# Antibody Fv mutations at the surface of a Pseudomonas thioredoxin

The binder, an antibody Fv, covered a largely helical surface of thiol reductase thioredoxin from an unclassified Pseudomonas, where aromatic side chains lay among charged ones. All structures and binding outcomes described here were computed, not measured.

Target sequence (possibly one domain of the protein): MKWPIEIHNDDEFQAFISKKTLPVILFFFNGVCDFDGNDTYVIDIINAAYNGKAIYLCVTENNLDPATIELFKKYSINKLPSYAFAIPHRPNEVFTLEKPDCFELGDYLTRFLSFDYGTNS

Starting Fv: VH: QVQLTESGPGLVAPSQSLSITCTVSGFSLTDHSVHWVRQPPGKGLEWLVVIWSDGVADYNSALKSRLSISKDNSKSQVFLKMNSLQTDDTAMYYCARLSEDNYWGQGTTLTVSS VL: DIELTQSPATLSVTPGDSVSLSCRASQSISAEFHWYQQKSHESPRLLIKYVSYSVSGIPSRFSGSGSGTDFTLSINSVETEDFGMYFCQQRHGLTYTFGGGTKLEIK

In silico complex, binder last:
Amino acid sequence: MKWPIEIHNDDEFQAFISKKTLPVILFFFNGVCDFDGNDTYVIDIINAAYNGKAIYLCVTENNLDPATIELFKKYSINKLPSYAFAIPHRPNEVFTLEKPDCFELGDYLTRFLSFDYGTNS
Amino acid sequence: QVQLTESGPGLVAPSQSLSITCTVSGFSLTDHSVHWVRQPPGKGLEWLVVIWSDGVADYNSALKSRLSISKDNSKSQVFLKMNSLQTDDTAMYYCARLSEDNYWGQGTTLTVSS
Amino acid sequence: DIELTQSPATLSVTPGDSVSLSCRASQSISAEFHWYQQKSHESPRLLIKYVSYSVSGIPSRFSGSGSGTDFTLSINSVETEDFGMYFCQQRHGLTYTFGGGTKLEIK
Repeated sequence: MKWPIEIHNDDEFQAFISKKTLPVILFFFNGVCDFDGNDTYVIDIINAAYNGKAIYLCVTENNLDPATIELFKKYSINKLPSYAFAIPHRPNEVFTLEKPDCFELGDYLTRFLSFDYGTNS
Repeated sequence: QVQLTESGPGLVAPSQSLSITCTVSGFSLTDHSVHWVRQPPGKGLEWLVVIWSDGVADYNSALKSRLSISKDNSKSQVFLKMNSLQTDDTAMYYCARLSEDNYWGQGTTLTVSS
Repeated sequence: DIELTQSPATLSVTPGDSVSLSCRASQSISAEFHWYQQKSHESPRLLIKYVSYSVSGIPSRFSGSGSGTDFTLSINSVETEDFGMYFCQQRHGLTYTFGGGTKLEIK
């Protein structure tokens, strides 16, 4: 399955979170579910170090879909792109980064994805 | 106008403890991580510790037993403590937001001497 | 722990020369690898991000390359303002490591 997986509502996001096997990262974009030209290094970072380490989701801004509008409102997303992280050992806590620079995003990817959630019992 | 400013004791005797404060402005500590990095005179940079926006910390493993970090988000302050100082702990101590925009404080000098 | 070994420790050159600075990691690392410049009495400045990506405001004579364990900073036609210290940095995993530095000085 190619990443990211496009979703349209919070029910889909929560369904992925409820699996609790891997971290879930939701990308909030405008336009299409891809990174714009200035952020292509994010793709390179994930492919080089974090492929298979999380479930990668995206949602695009859609002013005609109430479910999508509610998802953006729930996480207080006002600037794009933004990112939400849900990690297995903190299931009721979603951490958000609103319009981070590339180092900030890379640091939080490293922080949340360098941990082996499937074998630490 | 992001700024970070270190303040510390300057001169400390061996075996004592270091306490230094980083005061930040132009951003919230709940939104960004802060790092400490030191540089001995004429030598390279040594990363010490990060405190993440949620207050979790990760430490340089070689120094972890002597370091602790905390913060007060409402005062925009980050606190570094280092115990059992020796003369080779003499260095410039920087706090930094290691973002693409590369915000470093001016540094504060610590001299460990009897 | 990941160690970064920079070579040479000192590089003496004449303005106009082209040079390469080496950084070797003790194990294979991700593309979370950056180069910093530090001039005398200044805090470090970011030169190259993610191995090879340019940084706004940095002259195009600076470029980076490498992967895995071996990384290179290249300076095409060194200028007098380029003399100073150069550090590599990695952020793989939860460890942050700087190299020991290469001093670029006038011959």

Residues are numbered sequentially along each chain, not by an antibody convention. Each round was built on and compared with the template, the best design up to that point.

## Round 1

VH L98V and E100Q with VL Y50L and R91Q were predicted to impair binding. In the template, VL Y50 lay against target Y41, I45, C102 and F103, and VL R91 formed a salt bridge with target D107. VH E100 contacted target D101 and C102, while VH L98 was marginal. Losing an aromatic ring and a charge pair may have been costly, but the variant gave no reliable pose, and no single mutation could be blamed.

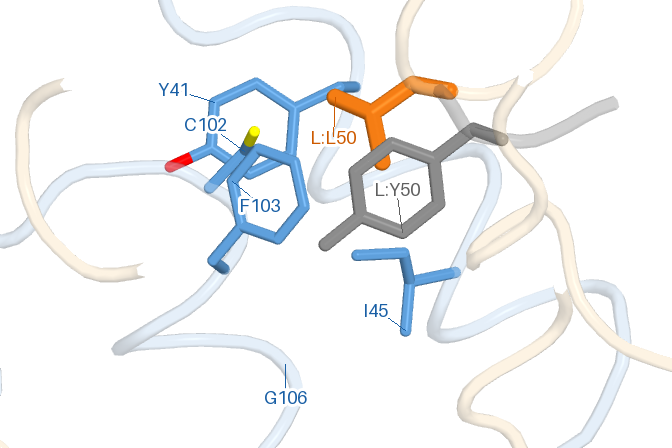
VL Y50L near target Y41, I45, C102 and F103, with the old side chain in gray, the new in orange and target residues in blue. The close-ups each come from a single predicted structure, whose polar contacts are dashed; some don't hold up in repeat predictions, and the text doesn't count them.

## Round 2

VH S99T left predicted binding essentially unchanged. The CDR-H3 serine had only grazed target D101, F103 and E104, whereas threonine, larger by a methyl group, rested against D101 and E104. The closer fit brought no clear benefit, and the template was kept.

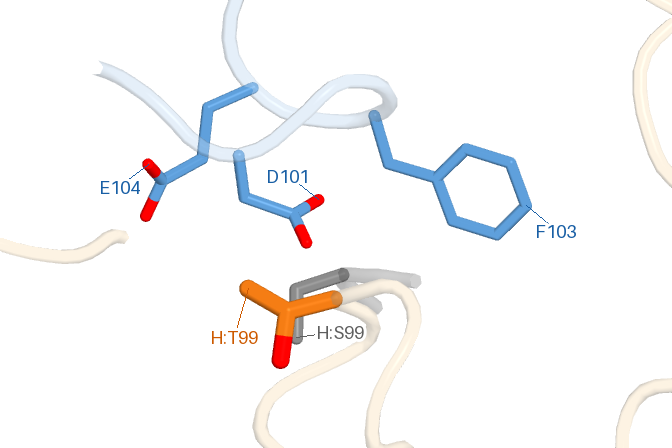
VH S99T beside target D101, F103 and E104.

## Round 3

With VH D54L, the Fv was predicted to bind far worse and could not be placed with confidence. The CDR-H2 aspartate had formed a salt bridge with target R111. Leucine is similar in size but uncharged, which suggested that this site needed the carboxylate.

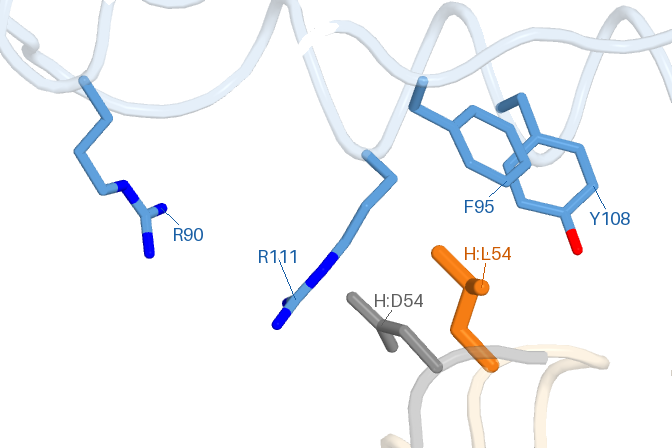
VH D54L with target F95, Y108 and R111.

## Round 4

Combining VH S99V with VL H34I, Y53K and R91M was predicted to impair binding severely. VL H34 and R91 had both contacted target F103, with R91 also pairing with target D107. VL Y53 had lain against target Y41 and hydrogen-bonded to target D44. Methionine cannot keep a salt bridge, but without a dependable structure its effect could not be separated from the others.

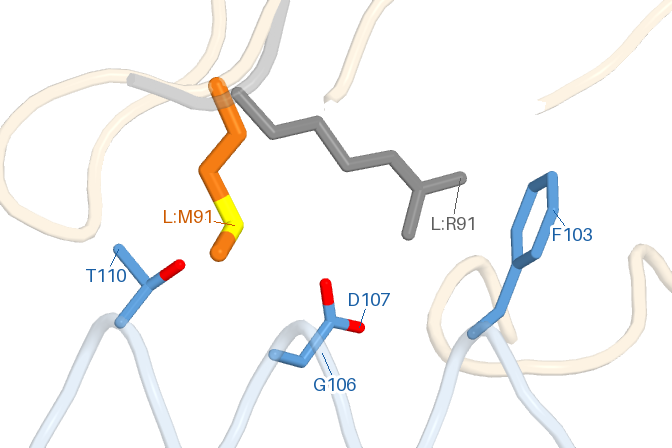
VL R91M near target F103, D107 and T110, with the variant laid onto the template's pose.

## Round 5

The VH S99D variant was predicted to bind much worse. Its pose was uncertain, but the original serine sat near target D101 and E104, so repulsion between carboxylates was a plausible cause. Neutral threonine had been tolerated in the same place.

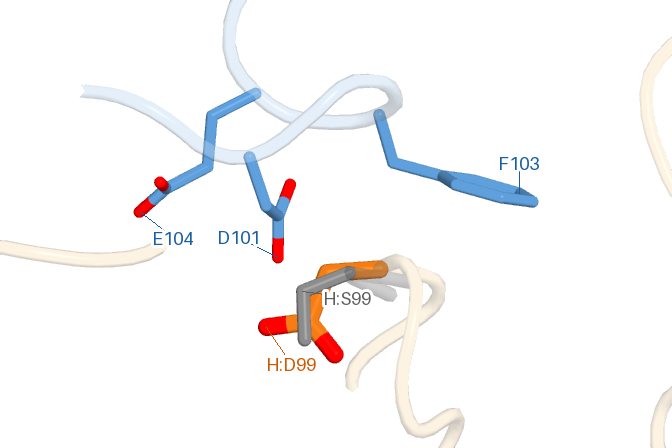
VH S99D beside target D101, F103 and E104.

## Round 6

VL S30I was predicted to improve binding. The CDR-L1 serine had hardly reached target A49, whereas isoleucine settled against it, probably providing a better nonpolar partner for the alanine methyl group. Elsewhere, VH D54 gained contact with target F95, VH S99 with target E104 and VL E32 with target I46, while VL Y50 lost its contacts with target C102. This variant became the template.

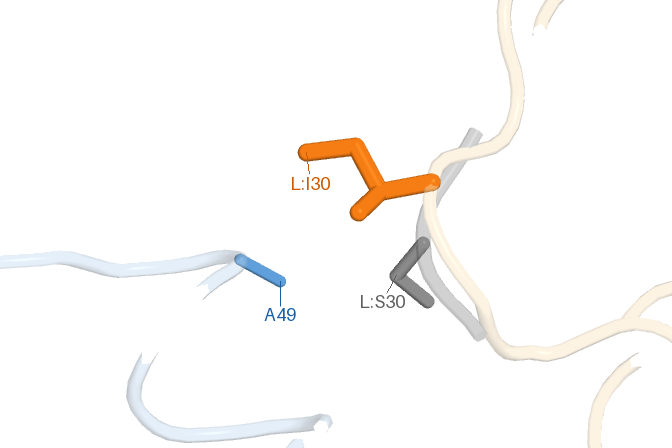
VL S30I next to target A49.

## Round 7

VH S53D and R97E together with VL K49M and L94V were predicted to impair binding sharply, and no credible complex emerged. VH S53 had hydrogen-bonded to target Y108, VL K49 had lain along target C102 and F103, and VL L94 had met target R111. VH R97E turned the salt-bridge partner of target E104 into a like charge, a possible liability that was not tested alone.

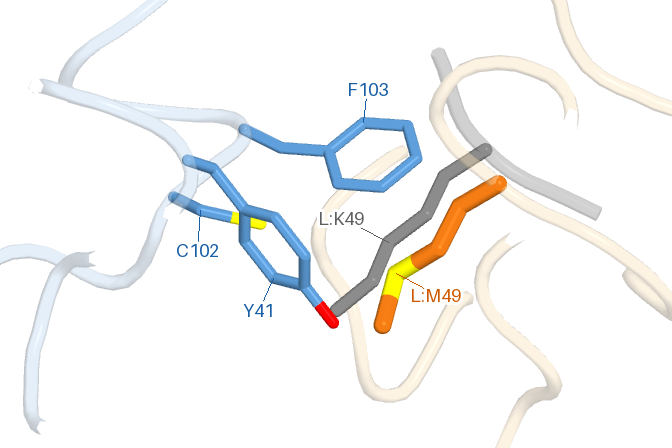
VL K49M near target Y41, C102 and F103.

## Round 8

An Fv carrying VH L98W and S99I with VL R91I and H92M was predicted to bind far worse. VH L98 and VL H92 had made only glancing contacts, and VH S99 had met target E104. VL R91 had engaged target F103 and D107, and its salt bridge was again removed. That loss was a candidate explanation, though the pose was too uncertain to judge.

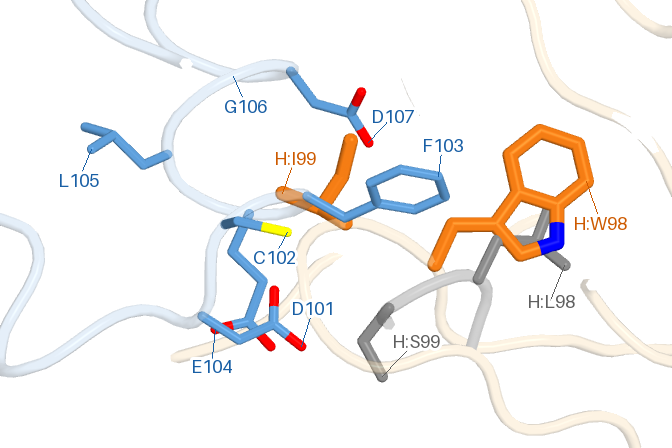
VH S99I and L98W near target D101, F103, E104 and D107, with the variant laid onto the template's pose.

## Round 9

VH W52F and D101N with VL Y50R and Y96V were predicted to impair binding, and the pose shifted. VH F52 retained the tryptophan's contacts with target D107, Y108 and R111, and VH N101 removed a like charge near target D101. However, VL R50 touched target Y41 and C102 in place of V42, I45 and F103, and VL V96 lost the hydrogen bond to target D107. Losing the tyrosines may have outweighed any electrostatic relief.

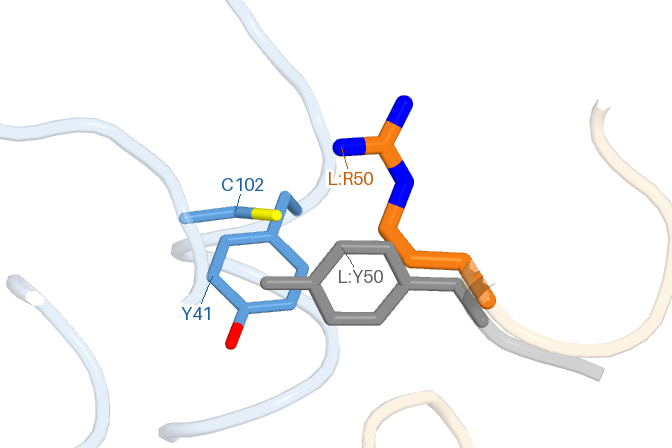
VL Y50R with target Y41 and C102, with the old binder laid onto the new pose.

## Round 10

Much worse binding was predicted for VH S53R and S99P combined with VL E32I and Y53K. The mutations removed side chains that had hydrogen-bonded to target Y108 (VH S53) and to target Y50 and T110 (VL E32). They also replaced the ring against target Y41 and I45 (VL Y53) and put a rigid proline beside target E104. The resulting complex was too poorly defined to single out a cause.

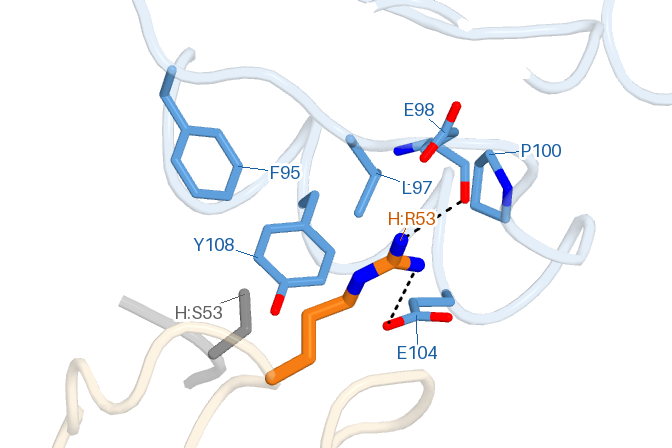
VH S53R near target F95, E104 and Y108.

## Round 11

VH E100W was predicted to impair binding greatly, leaving no trustworthy pose. The glutamate had hydrogen-bonded to target D101 through its backbone, which tryptophan could in principle also do. The contacts therefore did not explain the result, although the indole may have fitted poorly in this template's CDR-H3.

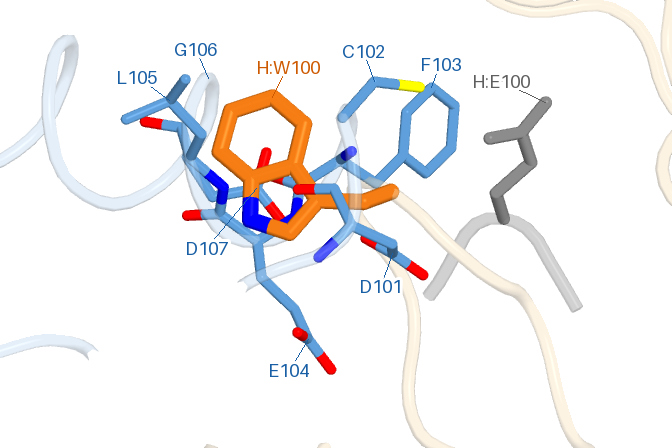
VH E100W near target D101, C102 and F103, with the variant laid onto the template's pose.

## Round 12

With VH L98W and S99T plus VL I29E and V51A, the Fv was predicted to bind better. VH T99 added target D101 to the serine's contact with E104, and VL E29 reached target A49 as VL I30 left it. VH W98 remained marginal, and VL A51, like the valine, made no stable contact. VH E100 drew closer to target D101, C102 and F103, while VH R97 lost its salt bridge with target E104. CDR-H3 appeared to have reseated, but no one mutation could be credited. All four were carried forward.

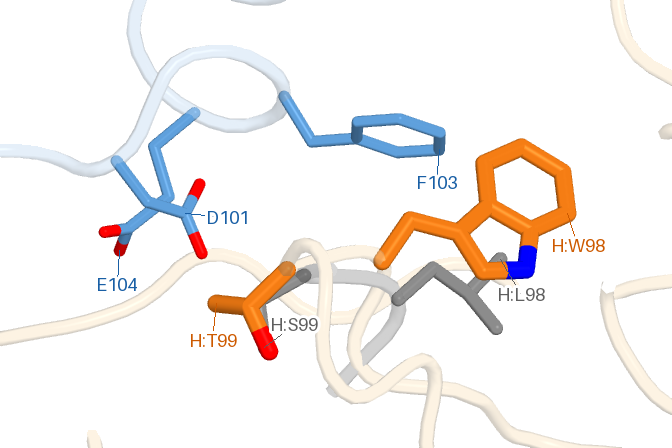
VH S99T and L98W beside target D101, F103 and E104.

## Round 13

VH E100W, made on the updated template, was predicted to improve binding. The glutamate had placed a negative charge close to target D101. Tryptophan removed that charge, kept the backbone hydrogen bond to D101 and spread across target N38, Y41, D101 and C102. VH W98 now lay against target F103, and VH S33 and VL R91 gained hydrogen bonds to target E104 and F103, respectively.

The reversal from round 11 suggested that the intervening mutations, perhaps the neighboring VH W98 and T99, had positioned the loop to accept the indole. The variant became the template.

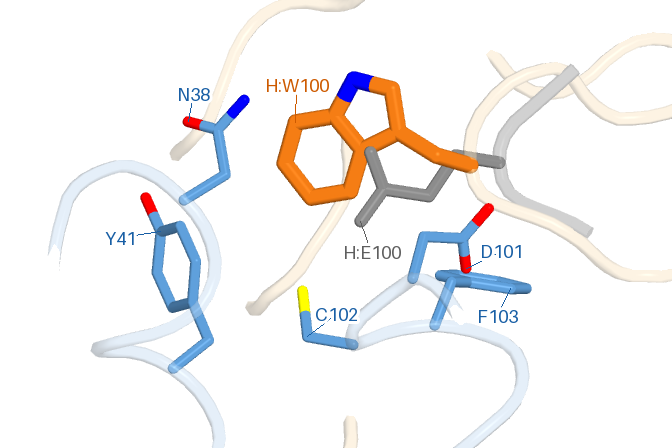
VH E100W with target N38, Y41, D101, C102 and F103.

## Round 14

VL E32W was predicted to impair binding heavily. The CDR-L1 glutamate had rested against target I45, and the variant had no well-defined pose. Although isoleucine might seem a good partner for tryptophan, the space may have been too tight or may have needed a polar group.

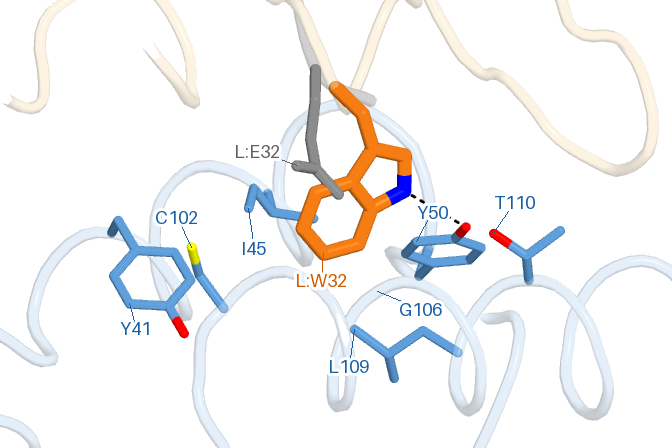
VL E32W near target I45, Y50 and T110.

## Round 15

The Fv was predicted to bind far worse after VL Y53Q. The CDR-L2 tyrosine had lain against target Y41, which glutamine only brushed. VH W98 and VL R91 also lost their packing against target F103, and VH S33 its backbone hydrogen bond to target E104. The aromatic contact thus seemed to steady the wider interface.

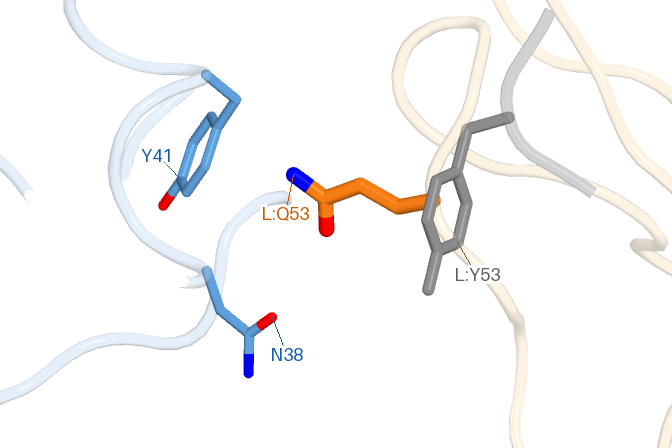
VL Y53Q beside target N38 and Y41.

## Round 16

For VH H32N, the prediction was much worse binding. The CDR-H1 histidine had both touched and hydrogen-bonded to target E104, whereas the shorter asparagine made no lasting contact. Backbone hydrogen bonds from VH S33, VH S53 and VL L94 to target E104, Y108 and S114, respectively, also disappeared. Polarity alone apparently could not replace the imidazole's reach and shape.

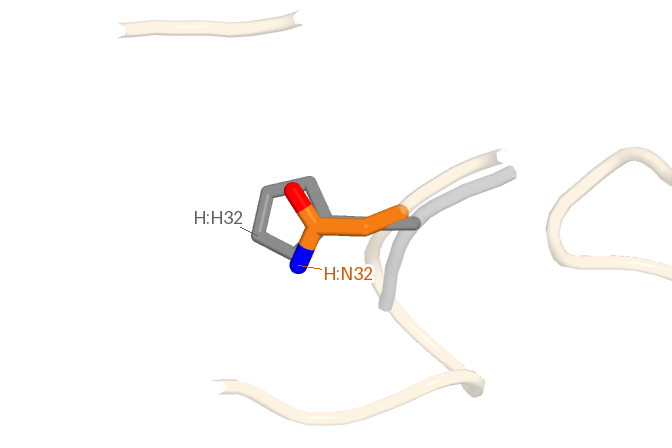
VH H32N, with the old binder laid onto the new pose and no target residue close enough to be drawn.

## Final design and target preferences

The best design came from round 13 and carried VH L98W, S99T and E100W with VL I29E, S30I and V51A. It had a confidently modelled interface and was predicted to bind far better than the starting Fv.

Final Fv: VH: QVQLTESGPGLVAPSQSLSITCTVSGFSLTDHSVHWVRQPPGKGLEWLVVIWSDGVADYNSALKSRLSISKDNSKSQVFLKMNSLQTDDTAMYYCARWTWDNYWGQGTTLTVSS VL: DIELTQSPATLSVTPGDSVSLSCRASQSEIAEFHWYQQKSHESPRLLIKYASYSVSGIPSRFSGSGSGTDFTLSINSVETEDFGMYFCQQRHGLTYTFGGGTKLEIK

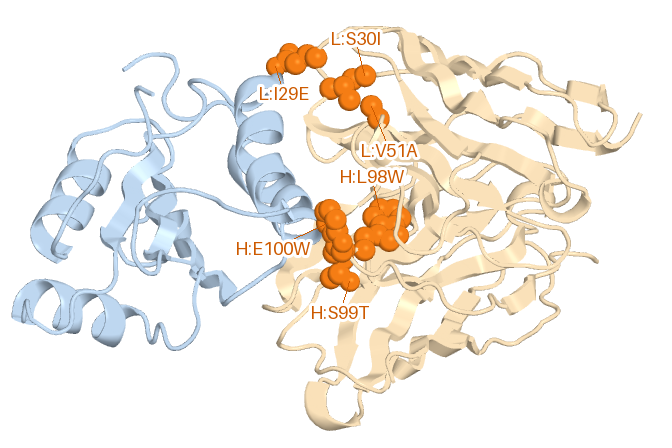
The whole final complex, with the target in pale blue, the binder in pale orange and side chains that differ from the start as orange spheres.

The predictions favored aromatic cover over target Y41, I45, C102 and F103, supplied by VL Y50 and Y53 and VH W98 and W100. Tryptophan at VH 100 helped only once the round 12 mutations were present. At the edge, nonpolar VL I30 helped when introduced beside target A49, although that contact did not persist.

The charged sites favored matched partners: VH D54 for target R111, and VH H32, supported by VH S33, for target E104. Target D107 was held by VL R91 and Y96, and target Y108 by VH W52 and S53, although these residues were changed only in combinations. A small neutral residue suited VH 99.

The predictions argued against acid at VH 99, tryptophan at VL 32, and giving up the charge of VH D54 or the rings of VH H32 and VL Y53.